Designing a minibinder against arsenate reductase/amino-acid N-acetyltransferase

Target, arsenate reductase/amino-acid N-acetyltransferase: MHEIALEMLEGLQAEPIASSDVDFRSALRSLHLPAEDLDQSSGHFFRFWDTDRTTVGYGGTELTEDGVALLRSIVVLPEHQHHGNGGKITKSLLRYASGQGAMAAYLLTTDCEPFFGRLGFQRIERADAPSSISQSTQAADLCPSSASLMTRPTGV

Starting binder: MALYEILGGSARGLSPDQARRYGALYHRLDLIVRRAEREGRSPEEAMRRFLRENEDDRELVEEFIEFVERRLSPEDREEFRRIVEAARR

Predicted structure:
């Protein structure tokens, strides 16, 4: 089995991690983000670190059989926030999803709609989304109904 | 079969290069078609809006339409062509 090579993406290196990674789960818990569905997830998760080998954050994507990606668990560690790292992580996930054949990315957010809007996401009604997204555990069960569903193409 | 189902079928199994080239057009058309269906508008109206909104990329749009057609069954291709033809009138 060949390991995925680390690559510099948007100024950060991305390292594949298991959904069970202790530091990843600790980061989610410390930021009060849900982690309870990770044991059941077939998603692809990454640790992001800068050239100084300092962990900046995490992020993941779940690829669906109908050719779209659901971005999730995007976390920037507190001391690395407000430096553009959320955008770098998001762009890296978009590039990964595009490389896996996904034509579009979706995400749910309660607090960060303007941030993702600046990254090219647009809000949509859940009724307008593919069923693989609207019926996902994130959309149906875990995120509040007030969370905005946002989408953009993966290839820019 | 609804137009968004026809489009979804044609998008199955795209290579990374195909997703990069056509993904944005698939995404735009999919959103337009789903909104039109929810609002009770015809697939021809949806396609017409798509063509109008992407008229600056006419060559790529025509390439995309041919690409979609090649990936469809004969029945779905005939229906897709009918919709496109109606949208161009």
């Amino acid at each position: 089995m060949h390991e995925i090579a680390l690559e510099m993406l948007e100024g950060l290196q991305a390292e594949p991690i298991a959904s069970s990674d202790v530091d990843f789960r600790s980061a989610l818990r410390s930021l009060h983000l849900p982690a309870e569905d990770l044991d059941q997830s077939s998603g692809h998760f990454f640790r992001f670190w800068d050239t100084d080998r300092t962990t900046v954050g995490y992020g993941g994507t779940e690829l669906t059989e109908d050719g779209v990606a659901l971005l999730r668990s995007i976390v920037v560690l507190p001391e690395h926030q407000h430096h553009g790292n959320g955008g770098k992580i998001t762009k890296s996930l978009l590039r990964y999803a595009s490389g896996q054949g996904a034509m579009a990315a979706y995400l749910l957010t309660t607090d960060c709609e303007p941030f993702f809007g600046r990254l090219g996401f647009q809000r949509i009604e859940r009724a307008d989304a593919p069923s693989s997204i609207s019926q996902s555990t994130q959309a149906a069960d875990l995120c509040p109904s007030s969370a905005s569903l946002m989408t953009r193409p993966t290839g820019v | 079969m609804a137009l968004y189902e026809i489009l979804g079928g044609s998008a199955r199994g795209l290579s990374p290069d195909q997703a990069r080239r056509y993904g944005a057009l698939y995404h735009r058309l999919d959103l337009i078609v789903r909104r039109a269906e929810r609002e009770g508008r015809s697939p021809e109206e949806a396609m017409r809006r798509f063509l109008r909104e992407n008229e600056d990329d006419r060559e790529l749009v025509e390439e995309f339409i041919e690409f979609v057609e090649r990936r469809l069954s004969p029945e779905d291709r005939e229906e897709f062509r009918r919709i496109v033809e109606a949208a161009r009138r």

All structures here are computed, so every effect on binding is a prediction rather than a measurement.

1. Against the starting binder, our first parent, H27F with R38Y is predicted to give a poorer binder. In the parent's helix 2, H27 lies against target A104, T151, R152 and P153 and hydrogen-bonds to T151, while R38 forms a salt bridge with target D128. Phenylalanine's ring cannot make that hydrogen bond, and tyrosine lacks the charge. Either loss could matter, but the candidate cannot be placed reliably on the target, and both mutations are dropped.

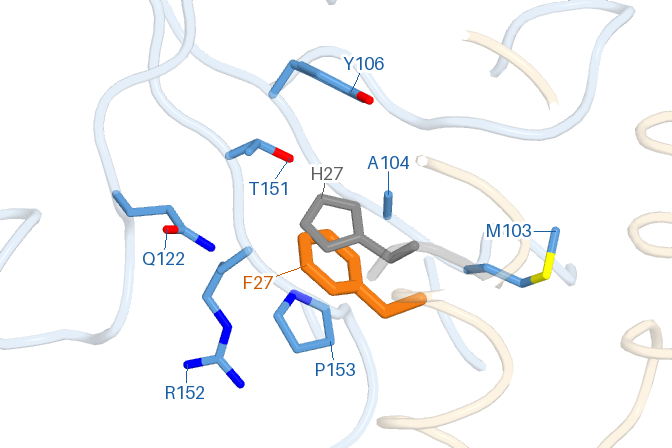
H27F near target A104, T151, R152 and P153, with the old side chain gray, the new one orange and target residues blue. Each close-up shows one of several predicted models, with close polar atoms joined by dashes; some don't hold up in repeat predictions, and the text doesn't count them.

2. Once H27W is introduced, the binder is expected to hold the target more tightly. Tryptophan keeps histidine's contacts, including the hydrogen bond to target T151, and also reaches Q122. Its larger ring system probably adds packing surface while still offering an NH donor. This candidate becomes the parent.

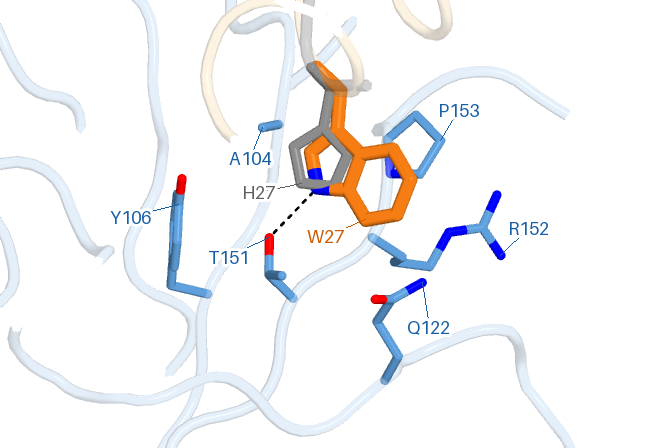
H27W among target A104, Q122, T151, R152 and P153.

3. Against the parent, D17E with W27H likely loses on binding. Binder position 17, in helix 2, has no lasting target contact with either acidic side chain. Histidine at 27 gives up target Q122 and undoes the previous gain, making it the probable cause. W27 stays.

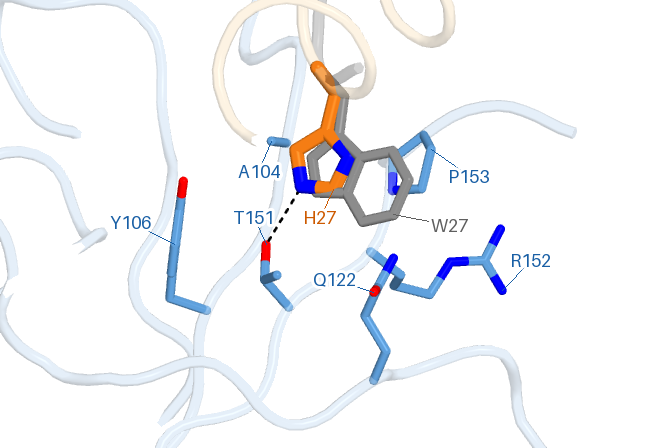
W27H beside target Q122, T151 and P153.

4. The predicted effect of Y26F on binding is neutral. Either ring at this helix 2 position rests against target M103, suggesting that the aromatic surface serves the methionine and the hydroxyl adds little. The parent keeps Y26.

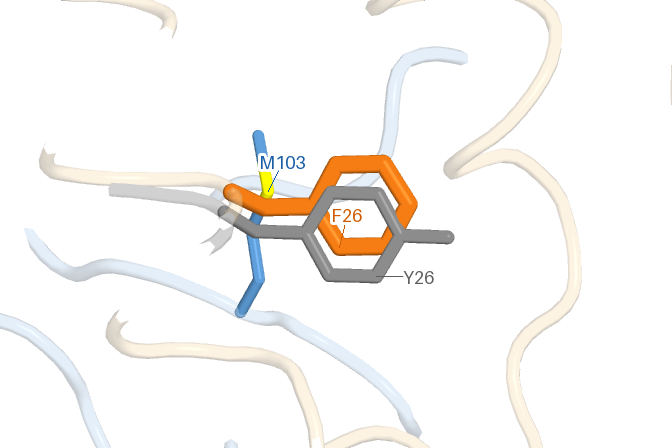
Y26F next to target M103.

5. With G8A and I83V, the binder is predicted to outperform the parent. G8 in helix 1 only grazes target D66, and A8 has no persistent contact; neither does position 83 in helix 5, before or after. Elsewhere, binder L31 picks up a contact with target I124, one also seen in the starting model. Alanine may steady its helix better than glycine, but the contacts do not show which mutation helps. Both are carried forward.

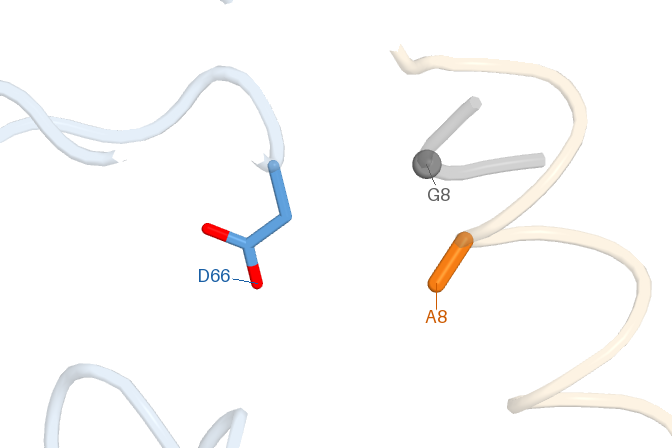
G8A and target D66.

6. Relative to this new parent, W27Y is predicted to make a far poorer binder. Tyrosine still meets target A104, T151, R152 and P153, but it stops packing against Q122, and its hydrogen bond moves from T151 to Q122. An aromatic ring alone seems insufficient: its shape and the placement of its donor probably both count. W27 is retained.

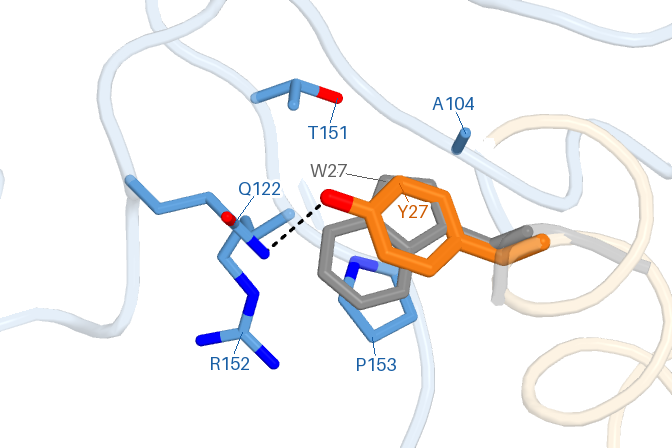
W27Y with target A104, Q122, T151, R152 and P153.

7. Once L14F and D30A are made, the modelled binder holds the target much more loosely. In a binder loop, F14 keeps leucine's contact with target M103 and adds G101. In helix 2, A30 loses aspartate's faint contacts with target Y106 and P130. Binder A11, W27 and L31 also lose target M103, A104 and I124, respectively, suggesting a disturbance across the interface. This candidate cannot separate the two mutations, and neither is kept.

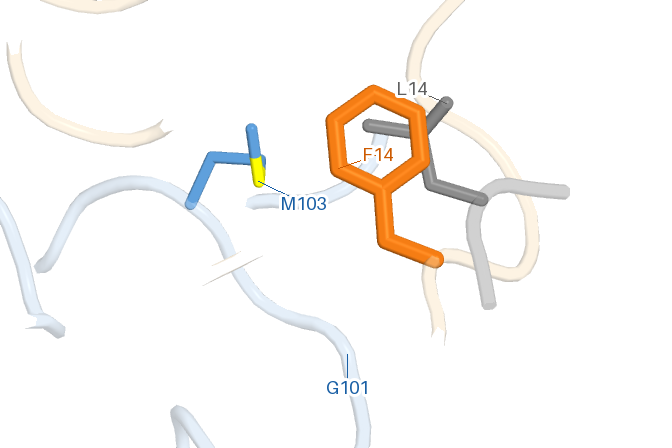
L14F near target G101 and M103.

8. Compared with the parent, W27H with R35K likely loses on binding. Histidine again forfeits target Q122. In helix 2, R35 packs against target D128 and forms a salt bridge with it, whereas K35 hardly reaches it. Conserving a charge therefore need not conserve an interaction, although lysine's share of the loss is unknown. The parent stands.

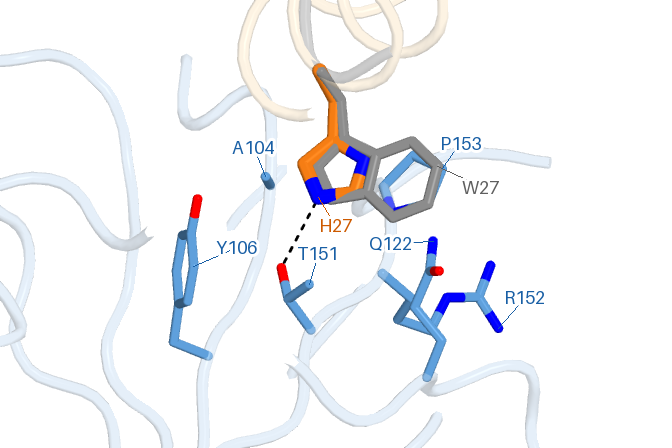
W27H amid target A104, Q122, T151 and R152.

9. The computed effect of P16W on binding is strongly negative. P16, in helix 2, sits against target G99. Tryptophan meets target R95 instead, the binder shifts, and its A19 and R34 lose their packing against target G101 and D128, respectively. The close approach to glycine apparently suits a compact residue better than a bulky one. P16 stays.

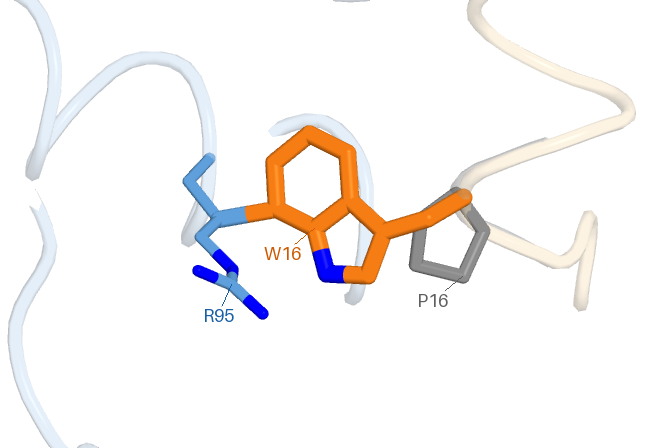
P16W near target R95, with the old binder laid onto the new pose.

10. With R12D, the binder is expected to underperform the parent. R12, in a binder loop, brushes target E65 and D66, while aspartate makes no stable contact. Binder A11, P16 and A19 lose target M103, G99 and G101, respectively, although A19 gains M103. Repulsion from the acidic pair plausibly unsettles this region, so even a marginal contact may constrain charge. R12 is kept.

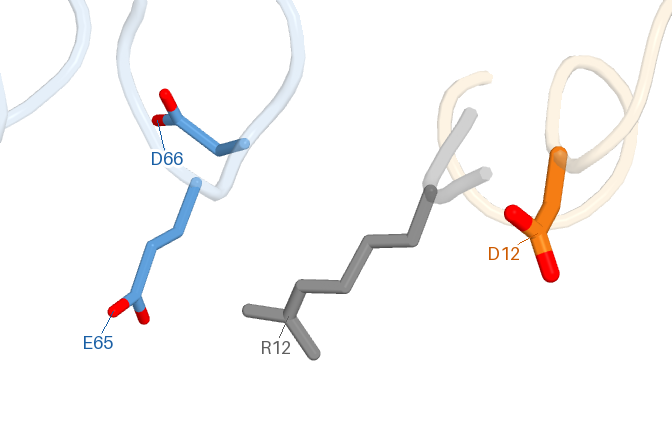
R12D and target E65 and D66.

11. Against the parent, R12E with W27H is predicted to leave a much poorer binder. Glutamate, like aspartate, loses the light contact with target E65 and D66, and histidine loses target Q122. Charge repulsion and reduced packing may add together, though R12E is not tested alone. Neither mutation is carried forward.

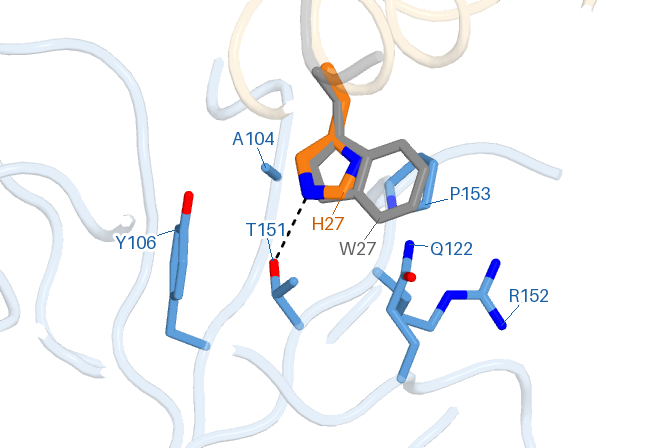
W27H shown with target Y106, Q122, T151 and P153.

12. Once L14F is made on its own, the binder is predicted to bind more loosely. Both side chains touch target M103, but binder A11 again loses M103, and L31 loses target I124. The rigid ring may fit the loop less well than leucine. The drop is smaller than in candidate 7, suggesting that D30A adds harm there. L14 remains.

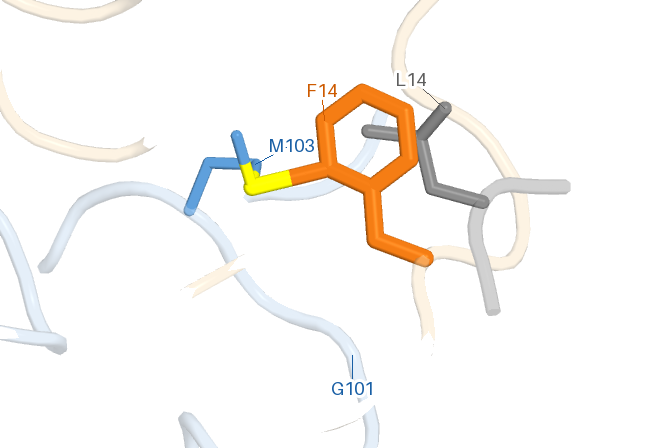
L14F alongside target G101 and M103.

13. Set against the parent, A19V likely wins on binding by a wide margin. In helix 2, alanine touches only target G101, whereas valine also reaches S98 and A102. Its extra methyl groups probably fill space where a target helix gives way to a loop, with no new polar group to satisfy. This candidate becomes the parent.

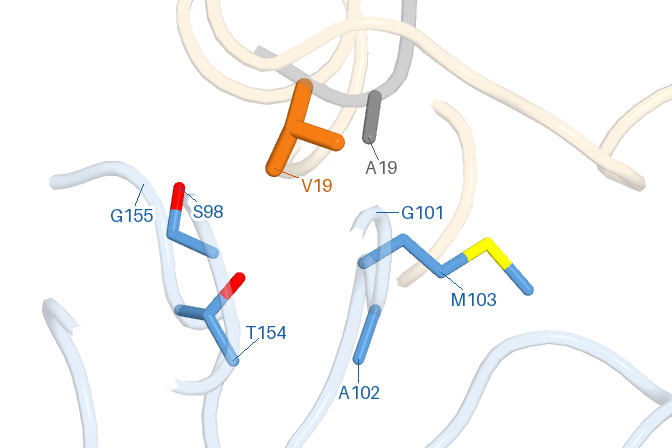
A19V beside target S98, G101 and A102.

14. The predicted effect of R34D on binding is sharply negative. R34, in helix 2, lies along target D128, A129 and P130. Aspartate is shorter and would bring a negative charge toward D128. That explanation is tentative, since the candidate has no dependable modelled position on the target. R34 stays.

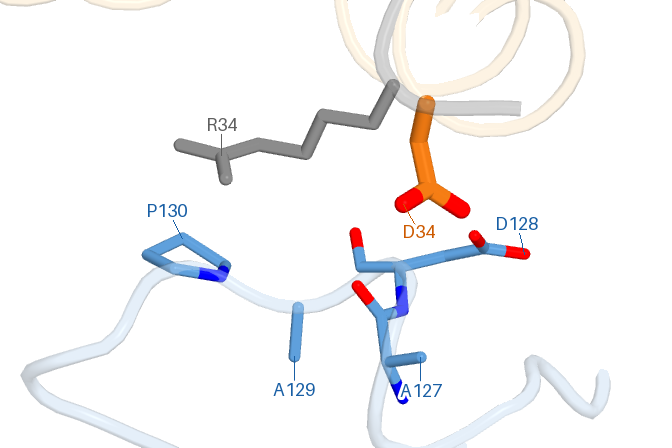
R34D near target D128, A129 and P130, with the variant laid onto the parent's pose.

15. With R20K, the binder is expected to perform like the parent. Either side chain at this helix 2 position only skims target G155, so exchanging one long, positive residue for another presumably changes little. The parent keeps R20.

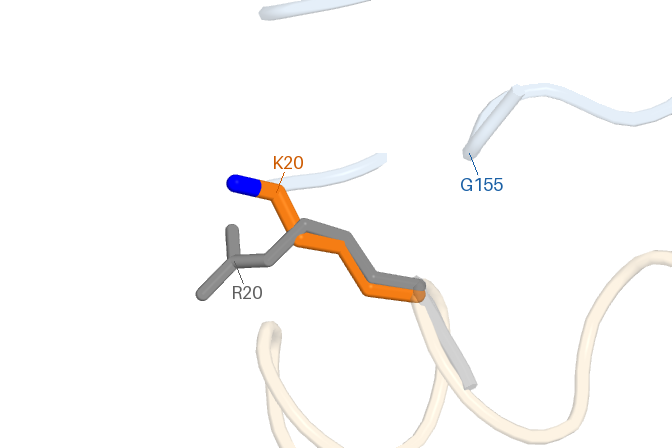
R20K and target G155.

16. Against the parent, R34Y is predicted to yield a far poorer binder. Tyrosine still contacts target D128, A129 and P130, and binder R38 even gains target A127, so lost contacts do not explain the result. Both replacements at 34 remove a positive charge near D128, which may be their shared problem. R34 is retained.

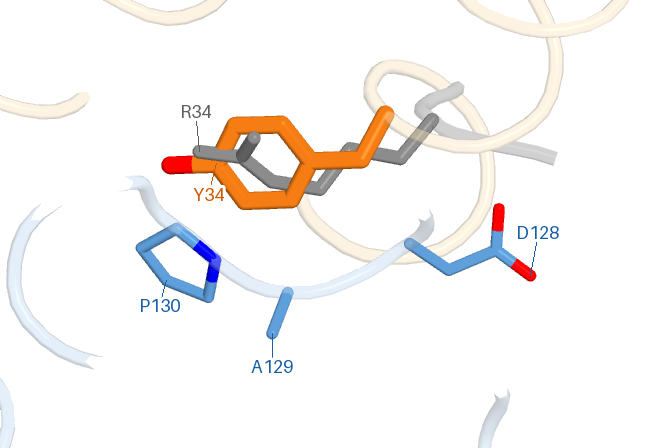
R34Y with target D128, A129 and P130.

The best design overall is candidate 13, which carries G8A, A19V, H27W and I83V. Its interface is modelled with confidence, and it is predicted to bind far better than the starting binder.

Final binder: MALYEILAGSARGLSPDQVRRYGALYWRLDLIVRRAEREGRSPEEAMRRFLRENEDDRELVEEFIEFVERRLSPEDREEFRRVVEAARR

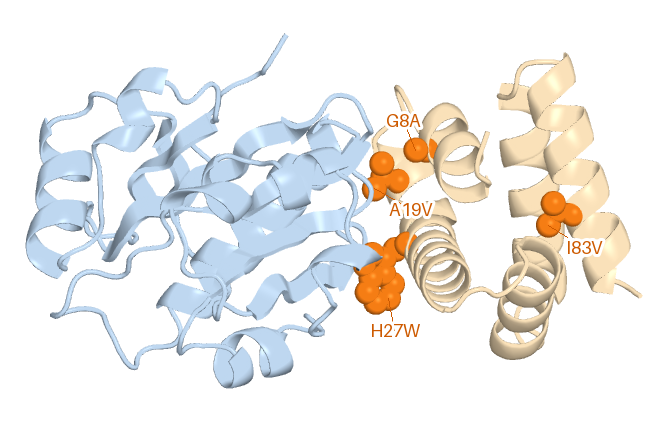
The whole final complex, with the target pale blue, the binder pale orange and the side chains changed by G8A, A19V, H27W and I83V as orange spheres.

For this target, the predictions favor an interface carried mainly by binder helix 2. The clearest gains come from valine at 19, fitted against target S98, G101 and A102, and tryptophan at 27, which combines broad packing with a hydrogen bond to target T151. Around them, compact P16 meets target G99, while A11 and either tyrosine or phenylalanine at 26 meet target M103. Binder A24 and L31 supply nonpolar contacts with target P153 and I124, respectively. A8 and V83 are supported only as a pair.

The predictions also favor arginine near the target's acidic residues: at binder position 12 near E65 and D66, and at 34 near D128. Binder R35 and R38 form salt bridges to that same aspartate, though neither is changed in isolation. The changes predicted to be worth avoiding are acidic side chains at 12 or 34, bulky aromatics at 14 or 16, tyrosine at 34, and histidine or tyrosine in place of W27.